# Reading a nanobody interface through its mutants

The target is a ribonucleoside-triphosphate reductase-like protein from unclassified Candidatus Bathyarchaeota.

Target sequence: MRIKGFVDLSMVDWDGHVVSVVWTPGCNFRCGFCFNKTLVLKPESLSDVPEEKVLSFLDANRRFLDGICITGGEPTLQPDLDVFCGKVKKLGLKVKLDSNGSNPAVLKSLISRGLIDYVALDVKAPLNPESYGRVTGVSSESLVERVKESISLLMNSGLDYEFRTTVVPGLHSEDDIRMICEDIRGAKRYVLQVYRPGDTIDPSFKMLKPPSREFMLKLAEIASKYVKEVRVRGLV

Starting nanobody, numbered sequentially rather than by an antibody scheme: QLQLVESGGGLVQAGGSLRLSCTASGSVYATGWFRQGPGKEREFVAYILLSDGSTYYADSVKGRFTISRDNAKNTLYLQMNSLKSEDTAVYYCAAQDDSDDHRLVWGKGTRVTVSS

In silico complex, binder last:
Amino acid sequence: MRIKGFVDLSMVDWDGHVVSVVWTPGCNFRCGFCFNKTLVLKPESLSDVPEEKVLSFLDANRRFLDGICITGGEPTLQPDLDVFCGKVKKLGLKVKLDSNGSNPAVLKSLISRGLIDYVALDVKAPLNPESYGRVTGVSSESLVERVKESISLLMNSGLDYEFRTTVVPGLHSEDDIRMICEDIRGAKRYVLQVYRPGDTIDPSFKMLKPPSREFMLKLAEIASKYVKEVRVRGLV
Amino acid sequence: QLQLVESGGGLVQAGGSLRLSCTASGSVYATGWFRQGPGKEREFVAYILLSDGSTYYADSVKGRFTISRDNAKNTLYLQMNSLKSEDTAVYYCAAQDDSDDHRLVWGKGTRVTVSS
């Protein structure tokens, strides 16, 4: 599998777990607030991390690691994602997958084959083409229908999962979060992720401050009417 | 750069208690304790998330160790009770800072020796 980033230990990428993190190149979205600008736009400018280096680290440290988090651009774009997940599972380690939900067929295959243990599925905006186009740069009814399919797949799968929205000032209102929550009503877990400024695809987002604590708590209150377990992640 | 300063290690009899402290020089997202016993690989002990105060423990220490945090002092604690000889290790404080890539930073370690 193509790997462009590797963090050996993280306490913040999977709650209750100590994990390695890998970043895969490429994404089919163009979110202006995306921190992974180079991974998405110019992945060839990044050095490869040999897959064997990652697997060797996991094997050497499997006594205290719980697993790996696979993120990046969009990991479901990697044609050999399933092979890599299988190698990690053979070490007796767990796999968390971050995904934008645009590839429900890949998610279904990974779940049915027991190749992943947890999914964090991004719900970027209210599930309509206008809102998704505004936030992700991709306005397509077929895309929105695939994300809805991925949501339904996870909710019916028996797998542990979360739906996640990165809350960006000026992109997400209280109404937007309410609309998202209507589409995920009864989900196991919903995570409101605090936007942090960084090397974003759209430079205008670099100057935005994180949402206030009060705003994030208000959104969590709204979401708690729809989803029993609501978390706010990234508050300082 | 984020700096971590550990203290509180020492020699203790089995069944005894120690309290470890770790003070951070800057903002952190998560802090925790790892340990490395003689001739062993480094292992996870416990961590706490700043965002909601959630705590997580290795099975080997659950019920005996308590991680806590004083946010005003930017200090992490590990209360170690009912100590066993297998708890003998160098204990390392670790933190993920508030940088863009949430780098994991390590302290120098504090030695705990549990005598039988």

All structures and binding changes here come from computational prediction, not from laboratory measurement.

## 1. A95→I

The starting nanobody is the first baseline, and its A95 just grazes the target's M11. With isoleucine there, the mutant is predicted to bind worse and is set aside. The model cannot place it reliably, so the new contacts are unknown. A branched side chain may need more room than this spot offers.

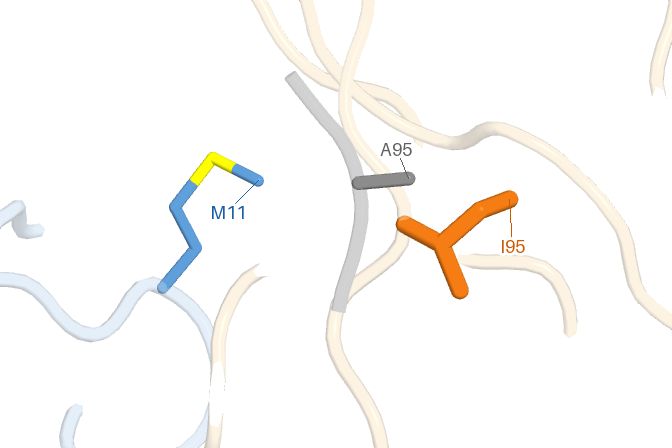
A95→I beside target M11, with the old side chain in gray, the new one in orange and the target in blue. In every panel, a dashed line is a polar contact in that particular model; the discussion ignores those that don't recur across predictions.

## 2. G32→I/L50→W

Both edits add bulk where contact is light: G32 brushes target M11, and L50 brushes target V236. The pair scores below the baseline and is dropped. No trustworthy bound arrangement emerges. Crowding is plausible, but either edit could be responsible.

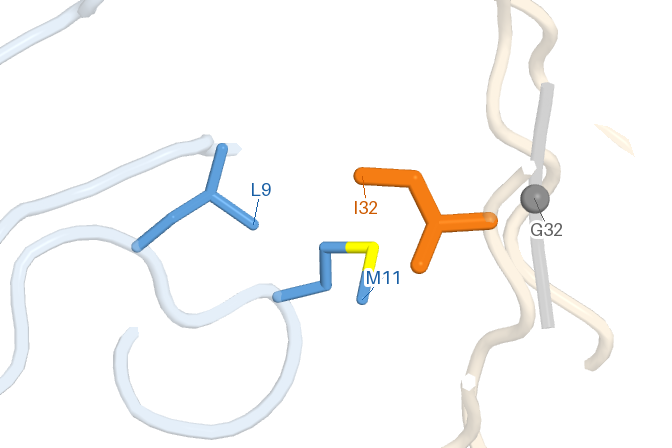
G32→I with target L9 and M11.

## 3. L104→T

L104, which rests against target L9, becomes a smaller, polar threonine. Predicted binding is about the same, and leucine stays. T104 hydrogen-bonds to the backbone of L9 instead of packing against it, so the gain and the loss may cancel.

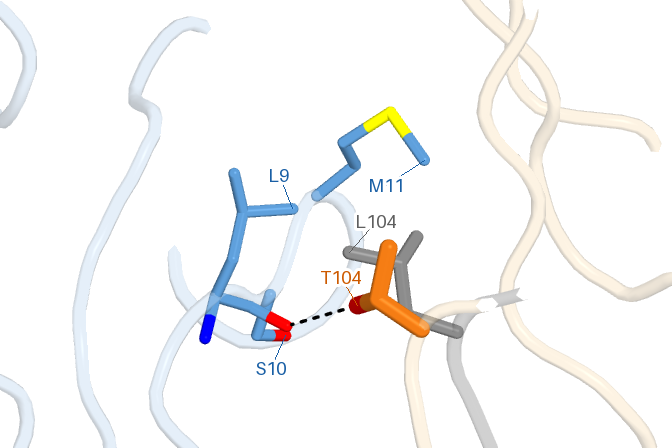
L104→T with target L9, S10 and M11.

## 4. G32→E

G32, at the edge of target M11, now changes alone, to glutamate. Predicted binding is much weaker, so glycine remains. The model finds no convincing placement for this mutant. Glycine has no side chain, and forcing a long, charged one in beside a nonpolar methionine probably costs both space and hydration.

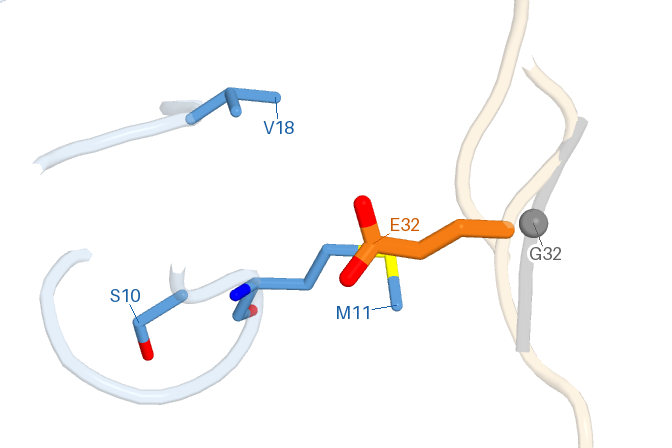
G32→E laid onto the baseline's pose, with target S10, M11 and V18.

## 5. H102→K

H102 has no consistent contact with the target, and lysine brings a flexible, positively charged side chain. The edit is predicted to diminish binding and is not kept. The mutant's position on the target is uncertain, and the contacts do not explain the loss.

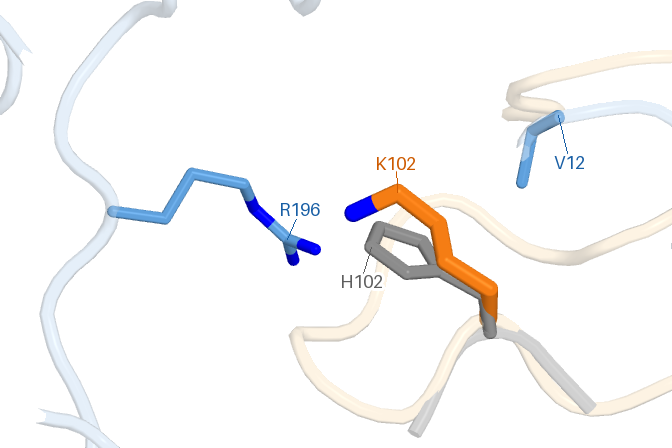
H102→K laid onto the baseline's pose, with target V12 and R196.

## 6. Y29→F/Q96→Y

Y29 lies against target R196 and hydrogen-bonds to it. Q96 nestles against target S10, M11 and V12, hydrogen-bonding to S10 and to the backbone of the other two. The double mutant scores far below the baseline and is discarded.

There is no dependable complex to inspect. Phenylalanine lacks tyrosine's hydroxyl, and a large ring at 96 is unlikely to reproduce glutamine's bonds to the loop, but the two effects cannot be separated.

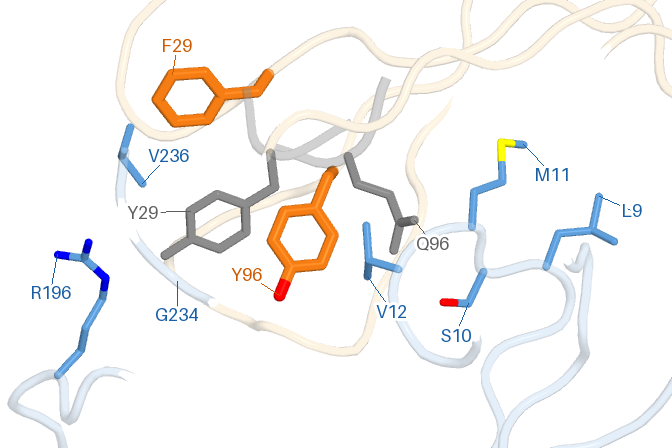
Y29→F/Q96→Y with target L9 to V12, R196, G234 and V236.

## 7. S51→D

S51, which only skims target V232, G234 and L235, becomes aspartate. This mutant is predicted to bind much better and becomes the baseline. D51 packs against target R233 and L235 and hydrogen-bonds to the backbone of G234. This stretch of the target carries both R231 and R233, so a negative charge probably suits it, in addition to the closer fit.

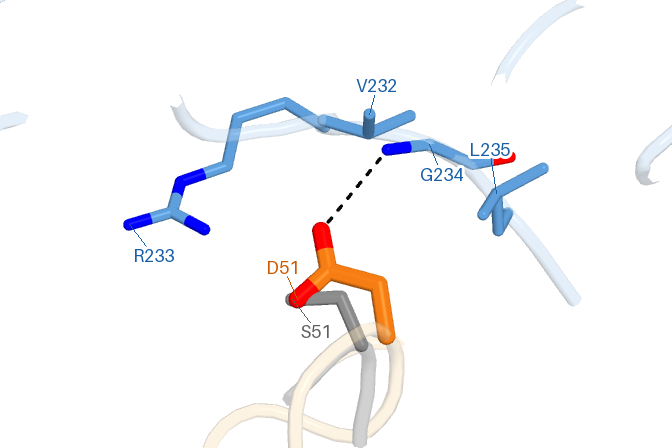
S51→D with target V232, R233, G234 and L235.

## 8. D51→E

Glutamate keeps the charge of D51 while lengthening the side chain that meets target R233, G234 and L235. Predicted binding is weaker, and aspartate is retained. E51 preserves the R233 contact and the G234 bond but loses L235, while binder F44 gains contact with target F64. Charge alone seems insufficient, and the shorter acid probably fits more snugly.

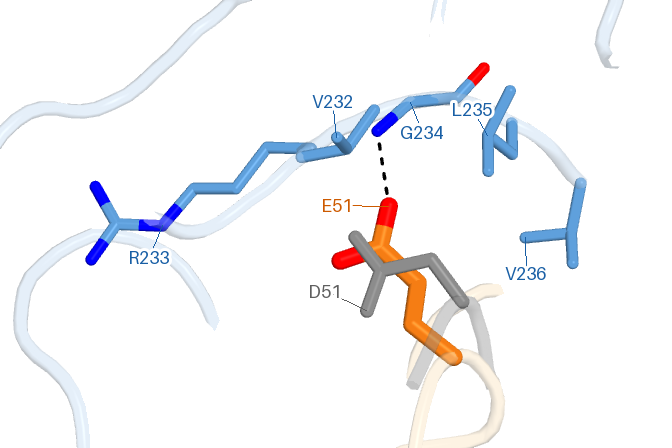
D51→E with target V232 through V236.

## 9. D100→P

D100, in the binder's third hypervariable loop, lightly touches target P197 and G198. Proline here is predicted to boost binding and is carried forward. P100 makes only glancing contact with target F35 and P197, which explains little. Because proline restricts the backbone, it may help hold the loop in a suitable shape.

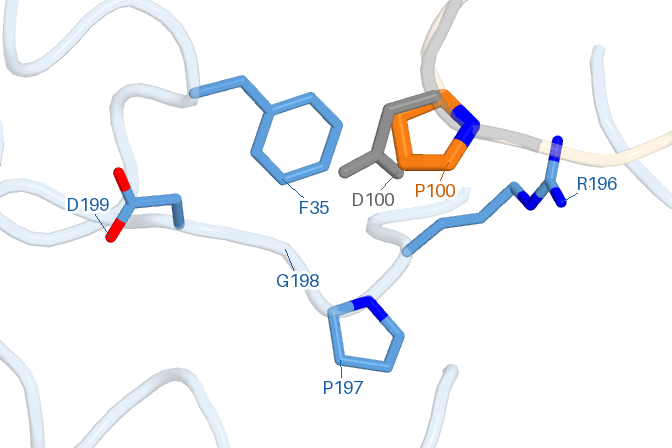
D100→P with target F35 and R196 through D199.

## 10. Y29→A/Q96→N

In the current baseline, Y29 packs against target V12, G234 and V236 and hydrogen-bonds to the G234 backbone. Q96 still engages target S10 to V12. With both side chains shortened, the mutant scores above the baseline and replaces it.

A29 keeps only a faint contact with target V12. N96 packs against target S10 and hydrogen-bonds to the backbone of L9 and M11. The shorter amide may match this loop better, or removing the ring may let the binder settle. Neither edit is tested alone, so the credit belongs to the pair.

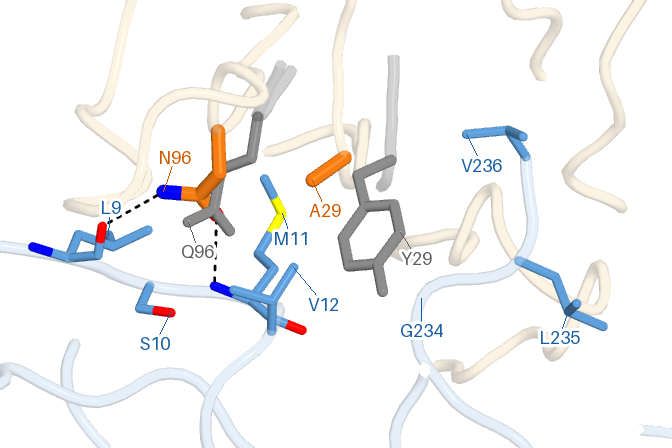
Y29→A/Q96→N with target L9 to V12 and G234 to V236.

## 11. A95→F

A95, still in marginal contact with target M11, becomes phenylalanine. The mutant is predicted to bind worse, so alanine stays. The ring engages M11 no more than alanine does, and binder R42 loses its contact with target F64. Together with the isoleucine result, this suggests that bulk at 95 disturbs the fit without adding useful surface.

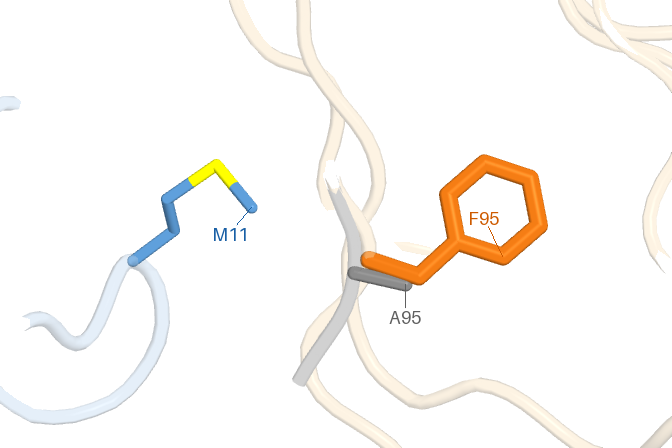
A95→F beside target M11.

## 12. N96→R

N96, which bonds to the backbone of target L9 and M11, gives way to a long, positive arginine. Predicted binding is far weaker, and the baseline stands. The binder sits differently on the target, with R96 forming a salt bridge to target D66 and a hydrogen bond to the F64 backbone. Arginine probably cannot fit where the small amide does, and its new partners do not appear to compensate.

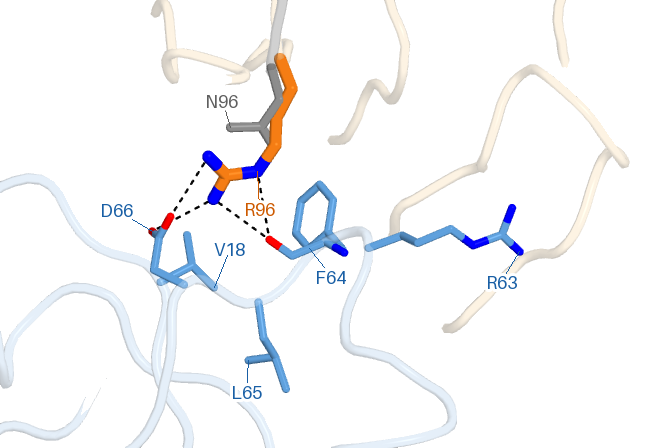
N96→R with the old binder laid onto the new pose, showing target V18 and R63 through D66.

## 13. L49→E

L49 makes a nonpolar contact with target V12. Changing it to glutamate is predicted to diminish binding sharply, so leucine is kept. E49 forms a salt bridge with target R233 but also lies near the negative D15. Binder Y47 loses its bond to the target's M11 backbone, while binder D51 gains one to the L235 backbone. Repulsion and lost packing likely outweigh the gains: a new charge has to suit all its neighbors.

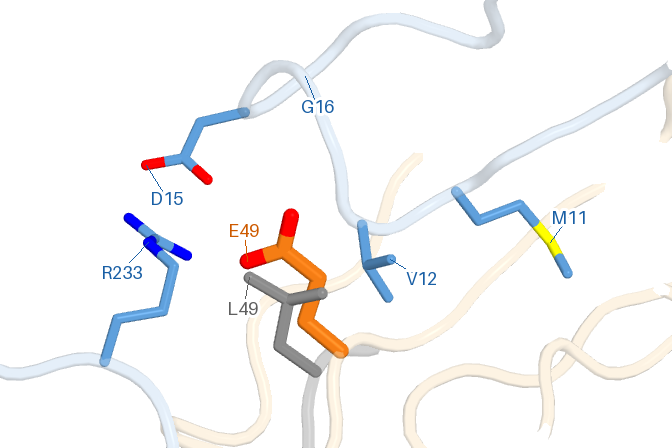
L49→E with target M11, V12, D15, G16 and R233.

## 14. D52→N

D52 has no stable target partner in this baseline, and asparagine removes its charge while keeping its size. The mutant scores about level with the baseline, which is unchanged. N52 just reaches target R231, and binder Y47 gains packing against target H17, apparently to little net effect.

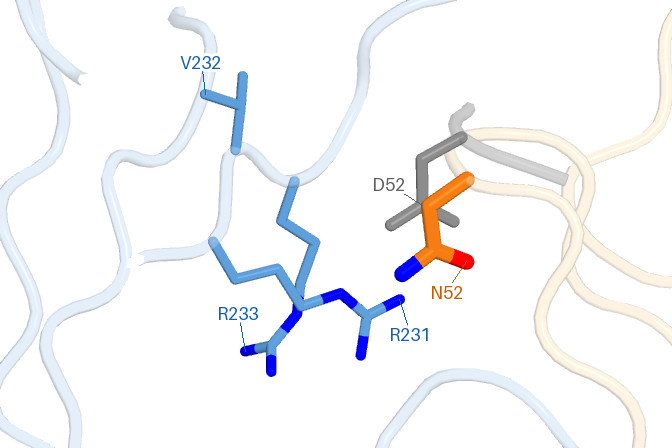
D52→N with target R231, V232 and R233.

## 15. L104→S

L104, still against target L9, becomes serine. Predicted binding is stronger, and this mutant is the new baseline. S104 keeps the L9 packing and adds a hydrogen bond to target D8. Elsewhere, binder Y47 loses its bond to the target's M11 backbone, and binder D51 no longer packs against target R233. Threonine trades packing for a hydrogen bond, whereas serine manages both, which may explain the difference.

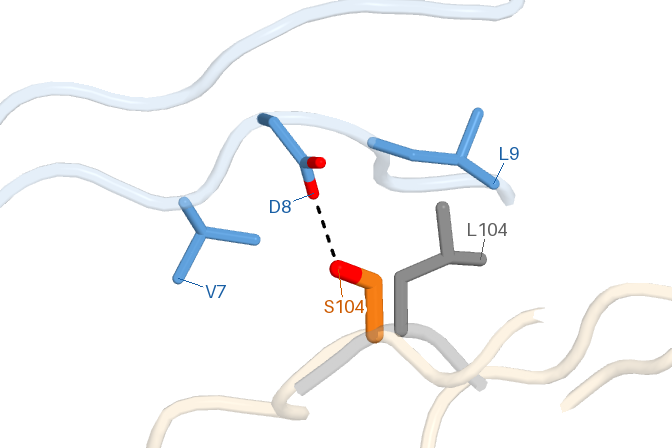
L104→S with target V7, D8 and L9.

## 16. D51→S

This edit restores the starting serine. D51 now forms a salt bridge with target R231, alongside its G234 backbone bond and L235 packing. The mutant scores far below the baseline, so aspartate remains. S51 merely brushes target V232, and binder D52 also loses the salt bridge to R231 that it makes in this baseline. D51 thus appears to help position its neighbor as well as making its own contacts.

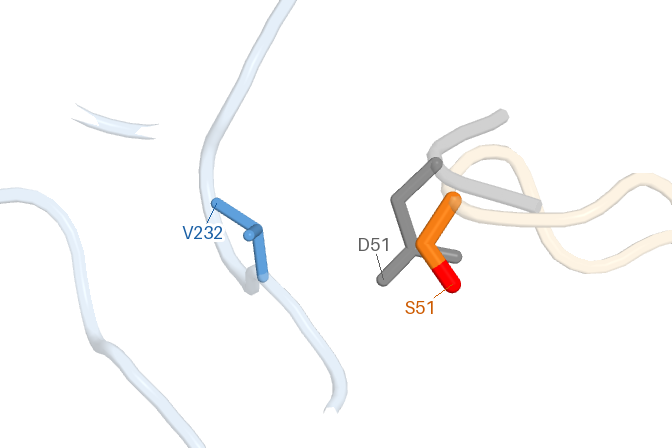
D51→S with the old binder laid onto the new pose, showing target V232.

## 17. Y56→T

Y56, whose side chain covers target D15 and G16, becomes threonine. Predicted binding is essentially unchanged, and the baseline keeps tyrosine. T56 contacts only G16, suggesting that the packing against D15 contributes little.

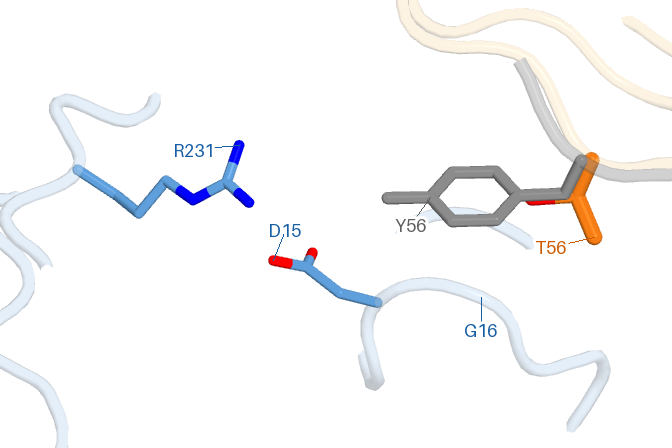
Y56→T with target D15, G16 and R231.

## What the predictions favor

The best design in the series carries Y29→A/S51→D/Q96→N/D100→P/L104→S. It is predicted to bind much better than the start, and its interface is modelled with confidence.

Final sequence: QLQLVESGGGLVQAGGSLRLSCTASGSVAATGWFRQGPGKEREFVAYILLDDGSTYYADSVKGRFTISRDNAKNTLYLQMNSLKSEDTAVYYCAANDDSPDHRSVWGKGTRVTVSS

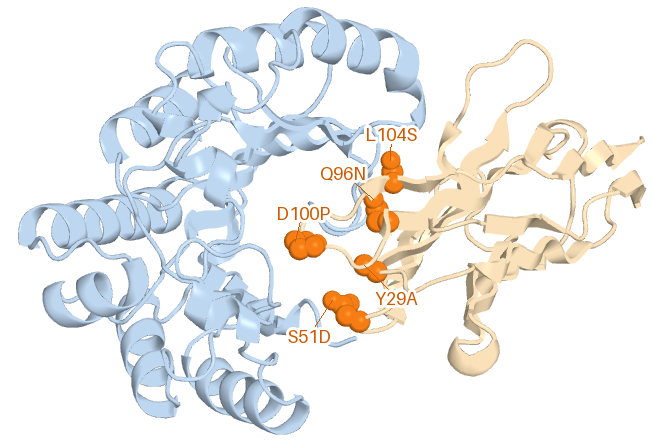
The whole final complex, with the target in pale blue, the binder in pale orange and side chains that differ from the start as orange spheres.

The predictions favor nonpolar cover for the target's L9, M11, V18 and F64, supplied largely by binder A30, F34, F44, Y47 and W106. These positions are never varied, so their role is inferred from contacts alone.

Around that patch, short polar side chains are preferred. Aspartate at binder position 51 has the clearest support, meeting target R231, G234 and L235 and outranking both serine and glutamate. Asparagine at 96, introduced together with alanine at 29, bonds to the backbone of target L9 and M11, and serine at 104 reaches target D8. Proline is favored at 100, where it ends up against target F35. Binder positions 52 and 56 tolerate the edits tried.

The predictions argue against bulky side chains at binder position 95, glutamate at 32, arginine at 96 and lysine at 102. They also favor keeping leucine at 49 over placing an acid near the target's D15.